# A nanobody against an MGMT family protein

The target is an MGMT family protein from Vibrionaceae.

Target sequence: MKWNQLLDLLKSSLPLGSITTYGELSDHLFGHREGGQSVRSMLQAAVDSDFTNSRFTNRVIYTNGKVADVNGQIYQLEAEGIEIKDNRVDLSKVKLVTF

Starting nanobody, numbered sequentially along the chain: EVQLVESGGGVVQPGGSLRLSCAASGFTFSDYLMYWYRQAAGIERELIASIGTDGDPEYVDSVKGRFTISRDNSENTMYLQMNSLRAEDTGLYYCARAGISSRFSRGQRPPYFLYWGQGTLVTVSS

The predicted pose of the binder on its target:
């Protein structure tokens, strides 16, 4: 799958104030949860193409709730009402999108 | 200096409408994702809507279908059209600017707080 198709999935599936994880996307795209690095590389390719795509790619975090804070991710998620403490989101308190 | 000035608040009856404005200055308005928040007495501010640099809107479920966010980049102004107002919509309404410009390559700036306006009061009462 090319990063354009992944970006389109995020735009249609991840509304304001919601998140998903690399594991969820890996499972959806590849049928297993071990493709997180490939997912992360595709998301960064989208941002490298047009930084405004970060509005949607910033809604993807690690499966354990950790936030890497690239591309202004923490700032954006906090602006969208998602609480982040010690670079981590409490997945039980957020709108977690699965596919 | 970054300034955000909200206006257009007032007292309305349930079912009424108001149009809020957020006048921006001190930064390149067209480069930033913008937000509307509201705060009822004794409650934390809650996000209600956002708008991308190209005018692409998003809403939380509680206002979707009733509120319309828009922006005019030539006038450095963001708007919130509020229709079908309810008592629970009562509160201070704030506009806010994202901390990261759409023209930045990769997130090299550390996290920092949003820039906020002073708020404009909306009261919905019968």
């Amino acid at each position: 799958m090319k990063w354009n198709q992944l970006l389109d999935l995020l735009k249609s599936s991840l509304p304001l104030g919601s998140i998903t994880t690399y594991g969820e996307l890996s499972d959806h795209l590849f049928g297993h949860r071990e493709g997180g690095q490939s997912v992360r590389s595709m998301l960064q390719a989208a941002v490298d193409s047009d930084f405004t795509n970060s509005r949607f790619t910033n809604r993807v975090i690690y499966t354990n709730g950790k936030v890497a804070d690239v591309n202004g991710q923490i700032y954006q998620l906090e602006a969208e009402g998602i609480e982040i403490k010690d670079n981590r989101v409490d997945l039980s308190k957020v709108k977690l999108v699965t596919f | 200096e970054v300034q955000l000035v909200e206006s257009g608040g007032g007292v309305v009856q349930p079912g009424g409408s108001l149009r809020l404005s957020c006048a921006a200055s001190g930064f390149t308005f067209s480069d930033y994702l913008m937000y509307w928040y509201r705060q009822a007495a004794g409650i934390e501010r809650e996000l209600i809507a956002s708008i991308g640099t190209d005018g692409d809107p998003e809403y939380v479920d509680s206002v979707k279908g009733r509120f319309t966010i828009s922006r005019d980049n030539s006038e450095n102004t963001m708007y919130l059209q509020m229709n079908s107002l309810r008592a629970e919509d009562t509160g201070l309404y704030y506009c806010a600017r994202a901390g990261i410009s759409s023209r930045f390559s990769r997130g090299q700036r550390p996290p920092y707080f949003l820039y906020w306006g002073q708020g404009t009061l909306v009261t919905v009462s019968s």

All structures and effects on binding described here are computed predictions, not measurements.

Design 1. Relative to the starting nanobody, the first incumbent, changing serine 50 and leucine 114 to tryptophan makes the predicted interaction far weaker. Ser50 in CDR2 lies against target Leu16 and hydrogen-bonds to target Arg55, while Leu114 in CDR3 rests on target Tyr75 and Ala79. The variant cannot be placed reliably, perhaps because one or both sites lack room for an indole ring.

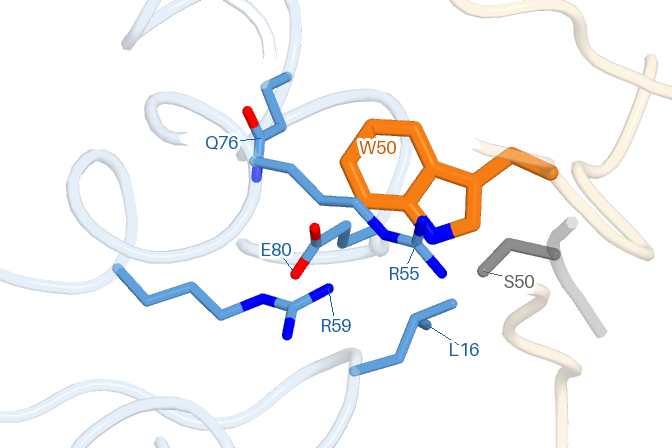
Serine 50 to tryptophan, with the old side chain gray, the new one orange, and target residues including Leu16, Arg55 and Arg59 blue. These views use one predicted model apiece and draw its polar contacts as dashes; the description keeps to bonds found in a majority of the models.

Design 2. For glutamate 58 to alanine, alanine 98 to aspartate and arginine 106 to glycine, the prediction is a decrease in binding. Glu58 in CDR2 forms salt bridges with target Arg55 and Arg59 and hydrogen-bonds to the backbone of target Leu16. In CDR3, Arg106 pairs with target Asp48, and Ala98 only grazes target Tyr75. No dependable complex emerges, plausibly because those charge pairs are removed.

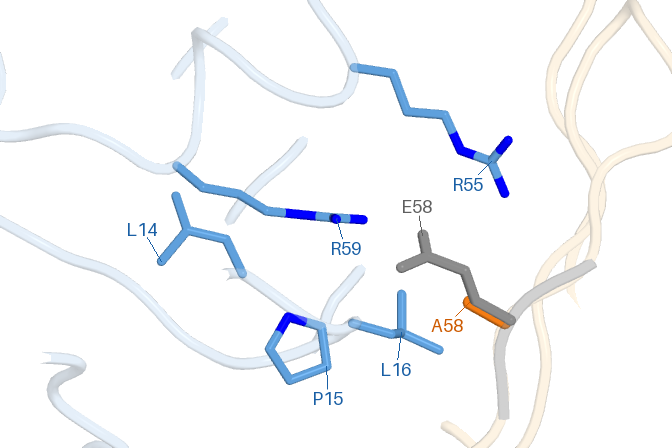
Glutamate 58 to alanine, overlaid on the incumbent's pose, near target Leu16, Arg55 and Arg59.

Design 3. The variant changing leucine 33 to glutamate and tyrosine 112 to phenylalanine is predicted to be a far worse binder than the incumbent. Leu33 in CDR1 leans on target Arg55, and Tyr112 in CDR3 on target Tyr75. An acid beside arginine looks attractive, but it also takes away nonpolar surface. Without a trustworthy pose, neither change can be singled out.

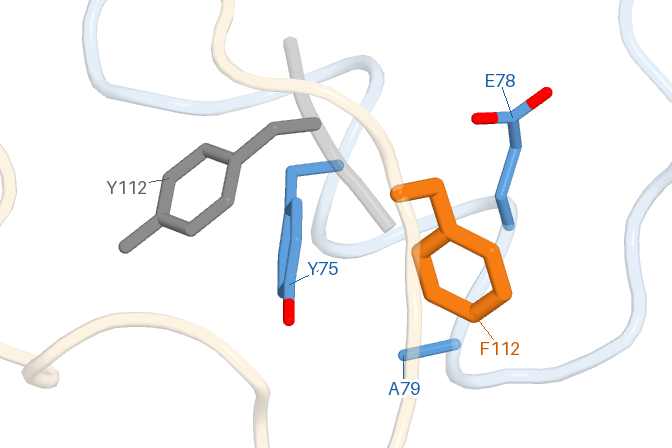
Tyrosine 112 to phenylalanine beside target Tyr75, Glu78 and Ala79.

Design 4. Here tyrosine 35 changes to leucine and tyrosine 59 to phenylalanine: modelled binding worsens greatly. The binder's Tyr35 in CDR1 contacts target Ala79, whereas its Tyr59 in CDR2 merely brushes target Leu16. The shorter leucine may fail to fill the ring's space, though the new arrangement is uncertain.

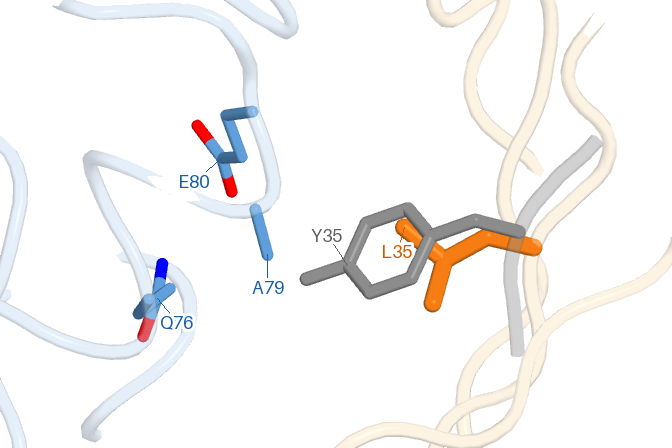
Tyrosine 35 to leucine beside target Gln76, Ala79 and Glu80.

Design 5. Changing glutamate 58 to alanine, glycine 99 to proline and proline 111 to lysine sharply weakens predicted binding, leaving no reliable pose. The Glu58 carboxylate is again removed. In CDR3, Gly99 makes a backbone hydrogen bond to target Tyr75, and Pro111 has no lasting target contact. Adding or removing a proline could also reshape this loop.

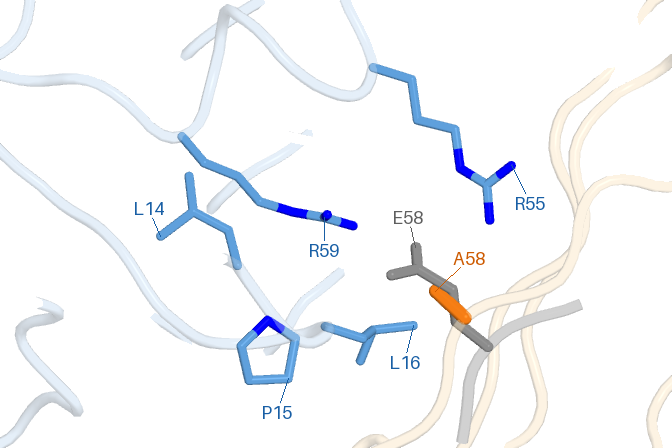
Glutamate 58 to alanine near target Leu16, Arg55 and Arg59.

Design 6. Relative to the incumbent, glutamate 58 to alanine with glycine 107 to lysine makes the computed interaction much weaker. The variant's position is unresolved. Since Gly107 in CDR3 has no steady partner on the target, losing the Glu58 salt bridges is the simpler explanation, although the loop may also need glycine's flexibility.

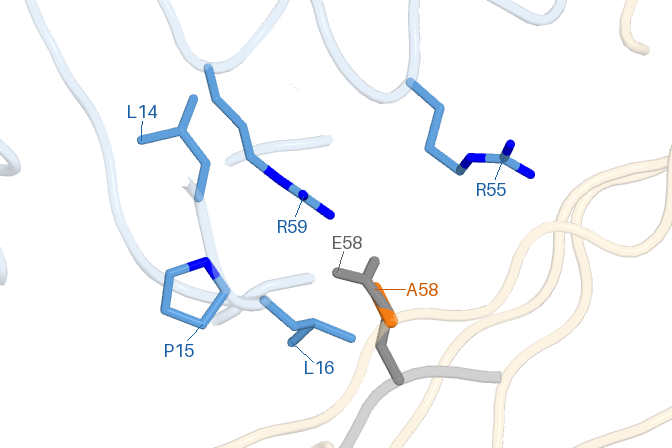
Glutamate 58 to alanine with target Leu14, Pro15, Leu16, Arg55 and Arg59.

Design 7. For serine 50 to glutamate, arginine 97 to methionine and glycine 99 to isoleucine, the prediction is a large decrease in binding. Arg97 in CDR3 only skims target Tyr75, but Ser50 and Gly99 are small residues hydrogen-bonded to target Arg55 and Tyr75, respectively. Larger replacements may crowd these sites, though there is no credible pose to confirm it.

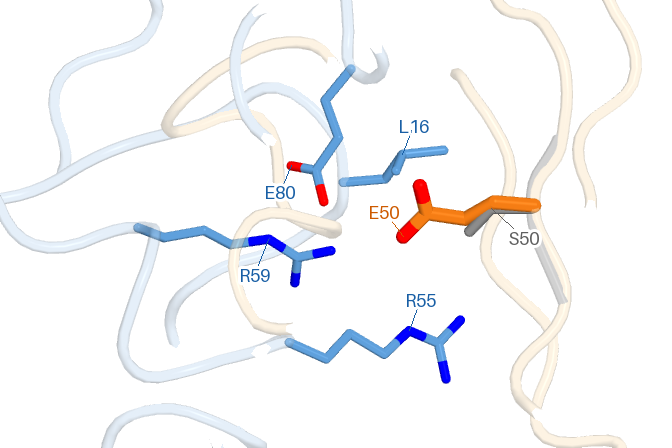
Serine 50 to glutamate, overlaid on the incumbent's pose, near target Leu16, Arg55, Arg59 and Glu80.

Design 8. The variant changing leucine 33 to phenylalanine, tyrosine 112 to phenylalanine and phenylalanine 113 to tyrosine is expected to bind far worse than the incumbent. Leu33 meets target Arg55, while the Tyr112 side chain and Phe113 backbone in CDR3 engage target Tyr75. The changes are chemically mild, yet the variant has no settled placement. The contacts do not explain the loss.

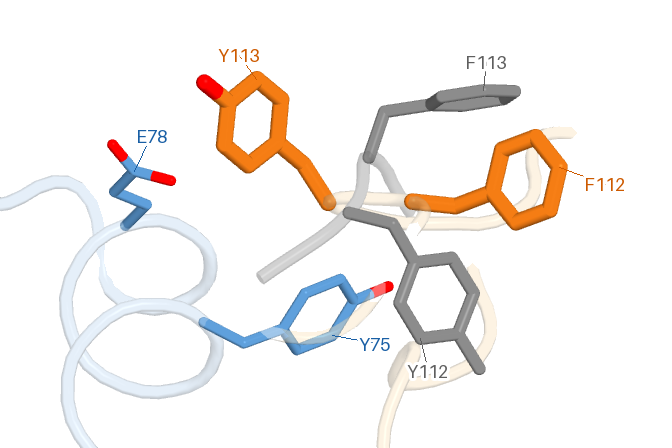
Tyrosine 112 to phenylalanine and phenylalanine 113 to tyrosine, overlaid on the incumbent's pose, near target Tyr75 and Glu78.

Design 9. Here alanine 98 changes to aspartate and isoleucine 100 to valine, both in CDR3: predicted binding improves. Asp98 has no steady target contact, and Val100 keeps isoleucine's packing against target Phe51. The pose shifts, however, bringing binder Leu33, Arg106 and Pro110 against target Thr52, Asp48 and Phe51, respectively. Hydrogen bonds from binder Tyr37 to target Ala79 and from binder Gly99 to target Tyr75 disappear. The benefit may come from this reseating. Both changes pass into the new incumbent.

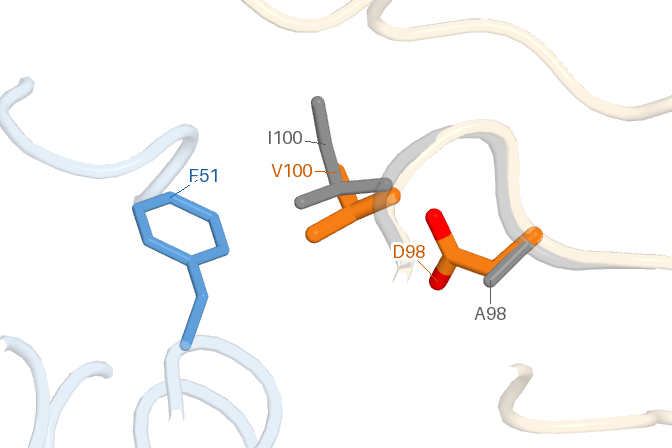
Isoleucine 100 to valine and alanine 98 to aspartate with target Phe51, the old binder overlaid on the new pose.

Design 10. Changing aspartate 31 to histidine, leucine 33 to histidine and phenylalanine 104 to glutamate greatly weakens modelled binding. In CDR1, Asp31 hardly reaches target Thr52, while Leu33 lies against target Thr52 and Arg55. Phe104 in CDR3 meets target Phe51. No reliable complex is found, and polar replacements, especially a charge beside that target ring, probably suit these packing sites poorly.

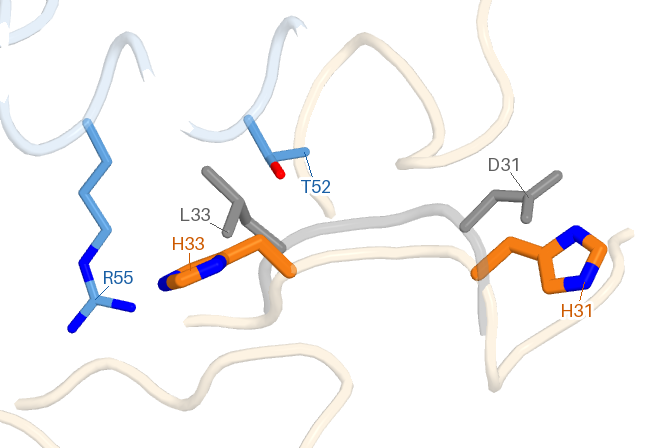
Leucine 33 and aspartate 31 to histidine near target Thr52 and Arg55.

Design 11. Relative to the incumbent, changing valine 100 back to isoleucine, phenylalanine 104 to tyrosine and tyrosine 112 to phenylalanine makes the predicted interaction stronger. The larger Ile100 reaches target Thr52 as well as Phe51, and Tyr104 preserves the ring contact with Phe51. Binder Phe112 retains target Asn71 and Gly72 and adds Phe51 and Tyr75. Fuller nonpolar cover around target Phe51 is a likely reason, although no change is isolated. This design becomes the incumbent.

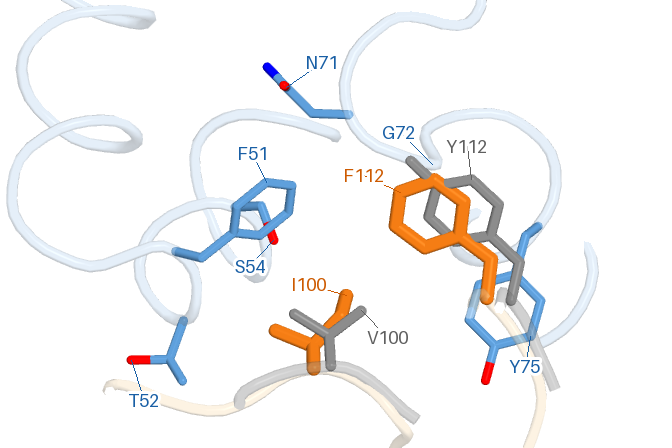
Tyrosine 112 to phenylalanine and valine 100 to isoleucine near target Phe51, Thr52, Asn71, Gly72 and Tyr75.

Design 12. For leucine 33 to glutamine and proline 110 to leucine, the computed result is a steep decrease in binding, with no dependable pose. Glutamine puts a polar amide where leucine packs against target Thr52 and Arg55. Pro110 in CDR3 touches target Phe51, and its rigid ring may also help hold the loop in shape.

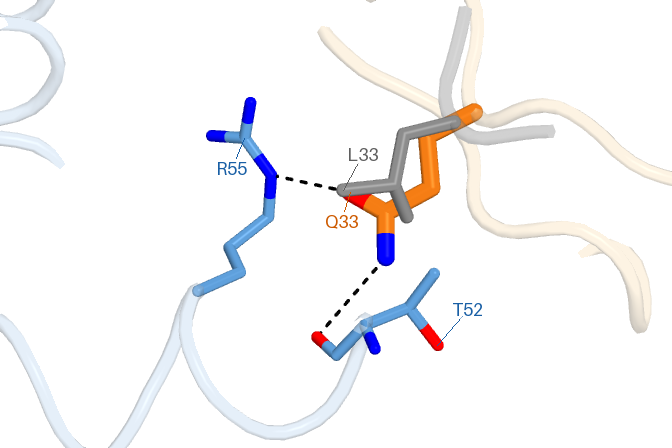
Leucine 33 to glutamine beside target Thr52 and Arg55.

Design 13. The variant changing glutamate 58 to alanine and phenylalanine 112 to tyrosine is predicted to be a much poorer binder than the incumbent. Ala58 still touches target Leu16 but loses the hydrogen bond to its backbone and the salt bridges to target Arg55 and Arg59. Tyr112 gains a backbone hydrogen bond to target Tyr75 while leaving target Phe51 and Asn71. New salt bridges, from binder Asp54 to target Lys11 and binder Asp98 to target Arg55, apparently cannot compensate.

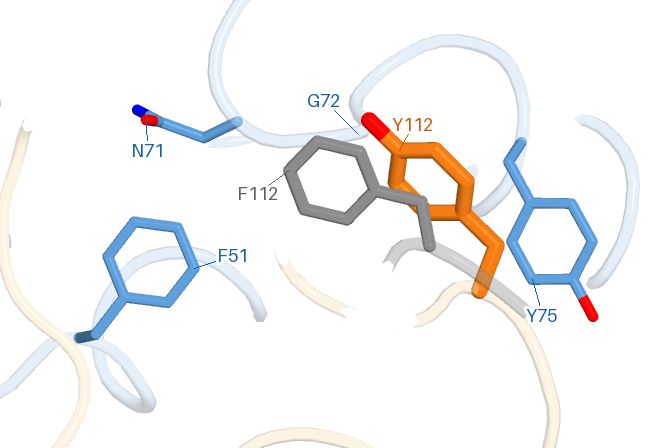
Phenylalanine 112 to tyrosine among target Phe51, Asn71, Gly72 and Tyr75.

Design 14. Here glycine 52 changes to glutamine, serine 101 to alanine and phenylalanine 112 to valine: expected binding worsens severely. Binder Gly52 in CDR2 only grazes target Arg55, as Ser101 in CDR3 does target Phe51 and Thr52. The new pose is uncertain, but valine is probably too short to span target Phe51 and Tyr75 as Phe112 does, and glutamine may crowd the site glycine leaves open.

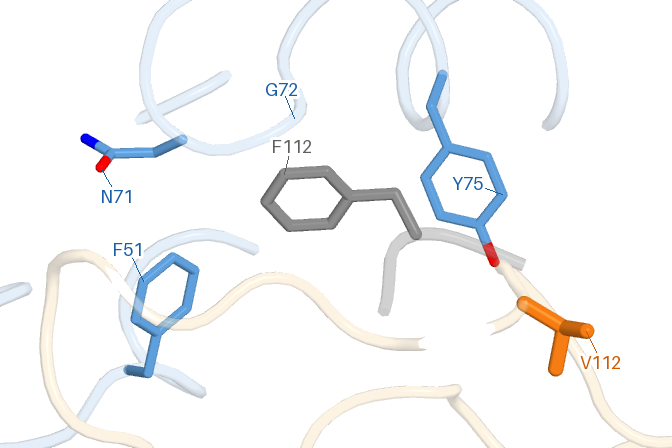
Phenylalanine 112 to valine, overlaid on the incumbent's pose, near target Phe51, Asn71, Gly72 and Tyr75.

Design 15. Changing glutamate 58 to tyrosine, serine 101 to histidine and phenylalanine 112 to valine greatly weakens predicted binding. Tyrosine cannot replace glutamate's charge beside target Arg55 and Arg59, histidine enlarges a marginal contact residue, and valine again removes a well-packed ring. The variant cannot be positioned with confidence, so any of these may contribute.

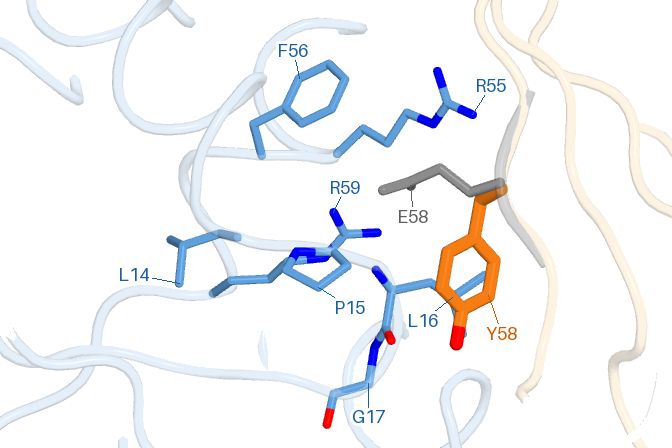
Glutamate 58 to tyrosine, overlaid on the incumbent's pose, near target Leu16, Arg55, Phe56 and Arg59.

Design 16. Relative to the incumbent, changing aspartate 56 and serine 102 to tyrosine makes the modelled interaction far weaker. Binder Tyr56 in CDR2 keeps the backbone hydrogen bond to target Arg55 and adds packing with target Phe56. Tyr102 in CDR3 presses on target Thr52, which serine only brushes. But the pose shifts: binder Leu33 and Ile100 lose target Thr52, and Phe112 loses target Phe51. The new rings seem to gain contacts at the expense of existing ones.

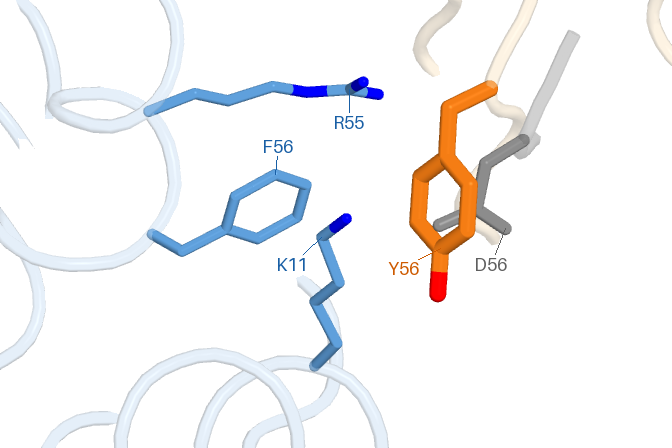
Aspartate 56 to tyrosine beside target Lys11, Arg55 and Phe56.

Design 17. For leucine 33 to phenylalanine, aspartate 56 to leucine and phenylalanine 113 to tyrosine, the prediction is an increase in binding. Phe33 keeps target Thr52 and Arg55 and also reaches target Phe56. Binder Leu56 trades a backbone hydrogen bond to Arg55 for packing against target Lys11 and Phe56, while Tyr113 has no steady contact. Binder Asp54 now pairs with Lys11, and Asp98 with Arg55, which loses its bonds to binder Ser50 and Glu58. Phe112 leaves target Phe51. Covering target Phe56 plausibly helps, and all three changes enter the new incumbent. The same changes at 33 and 113 appear in the much poorer design 8, so their value seems to depend on context.

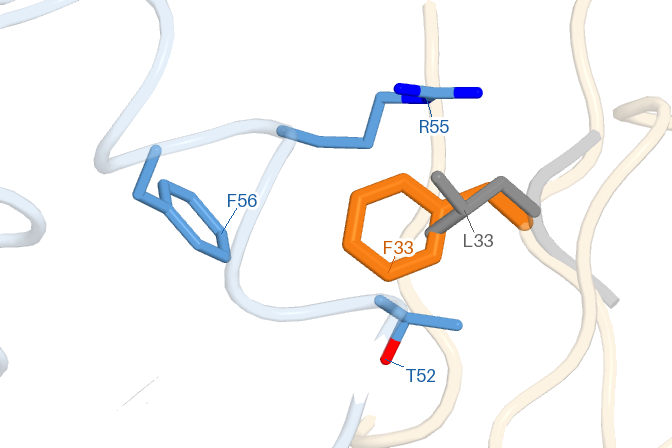
Leucine 33 to phenylalanine beside target Thr52, Arg55 and Phe56.

Design 18. The variant changing tyrosine 35 to aspartate and serine 102 to phenylalanine is computed to bind far worse than the incumbent. Asp35 turns a glancing contact with target Arg55 into a salt bridge, while Phe102 remains marginal near target Asp50 and Thr52. Meanwhile binder Phe33, Asp54 and Ile100 lose target Phe56, Lys11 and Phe51, respectively. These losses appear to outweigh the added charge pair.

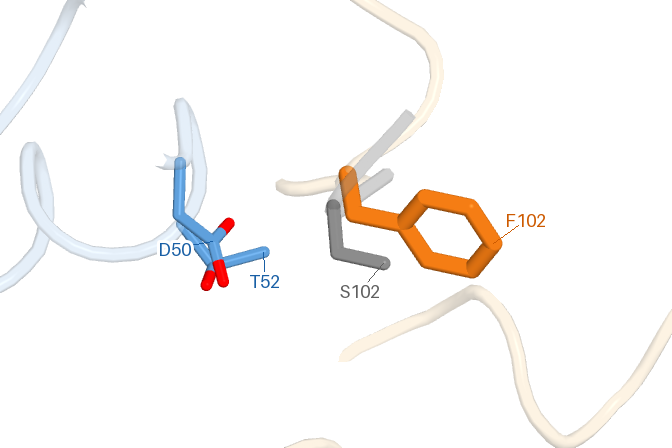
Serine 102 to phenylalanine beside target Asp50 and Thr52.

Design 19. Here aspartate 98 changes to serine, phenylalanine 112 to tyrosine and tyrosine 113 to phenylalanine: predicted binding worsens greatly. Ser98 cannot keep the salt bridge to target Arg55, and Tyr112 loses the packing against target Gly72. The pose shifts, restoring hydrogen bonds from binder Phe113 and Tyr37 to target Tyr75 and Ala79. However, binder Phe33 leaves target Phe56, and binder Asp54 and Asp61 part from target Lys11 and Lys95. The replaced residues may together favor the incumbent's seating.

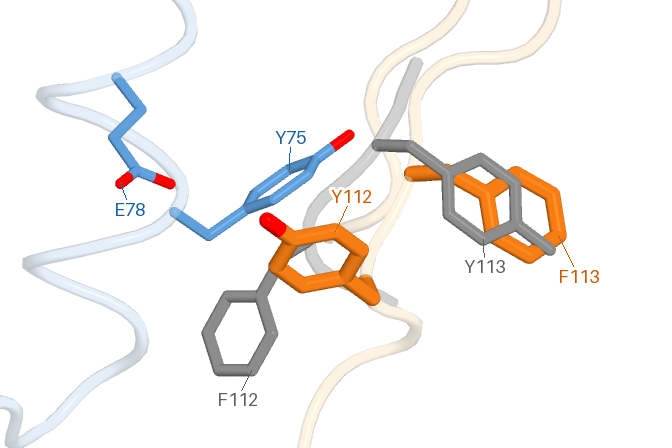
Phenylalanine 112 to tyrosine and tyrosine 113 to phenylalanine near target Tyr75 and Glu78, the old binder overlaid on the new pose.

The best overall is design 17, which has a confidently modelled interface and is predicted to bind far better than the starting nanobody. It differs from the start by Phe33, Leu56, Asp98, Tyr104, Phe112 and Tyr113.

Final sequence: EVQLVESGGGVVQPGGSLRLSCAASGFTFSDYFMYWYRQAAGIERELIASIGTDGLPEYVDSVKGRFTISRDNSENTMYLQMNSLRAEDTGLYYCARDGISSRYSRGQRPPFYLYWGQGTLVTVSS

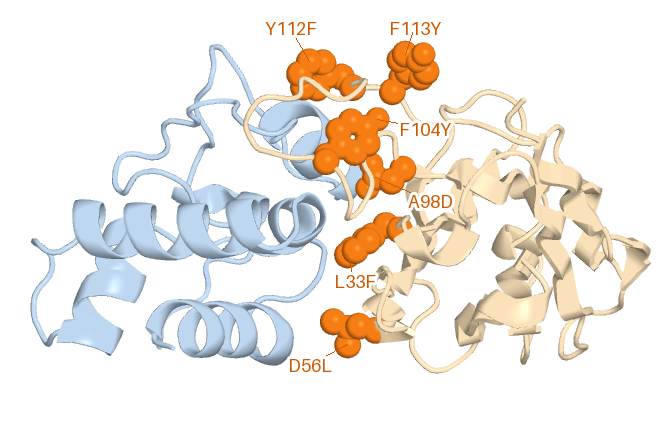
The whole final complex, with the target pale blue, the binder pale orange and side chains that differ from the start as orange spheres.

The predictions favor a binder that covers the target's Phe51, Thr52, Arg55 and Phe56 with nonpolar and aromatic side chains. Binder Ile100, Pro110 and an aromatic ring at 104 gather around Phe51, while Phe33 and Leu56 cover Phe56. At the margins, binder Leu47, Phe112 and Leu114 meet target Leu16, Gly72 and Tyr75, respectively.

They also favor complementary charges around this packing. Binder Glu58 holds target Arg59 and the Leu16 backbone, and every design replacing it fares worse. Binder Asp98, Asp54 and Asp61 pair with target Arg55, Lys11 and Lys95, and binder Arg106 with target Asp48.

The predictions disfavor polar residues at binder position 33, larger residues at 50 and 99, aromatic rings at 102, valine at 112, and new contacts that displace the packing on target Phe51 or Phe56. Because every design combines changes, these preferences are inferences, best applied in the context of the surrounding residues.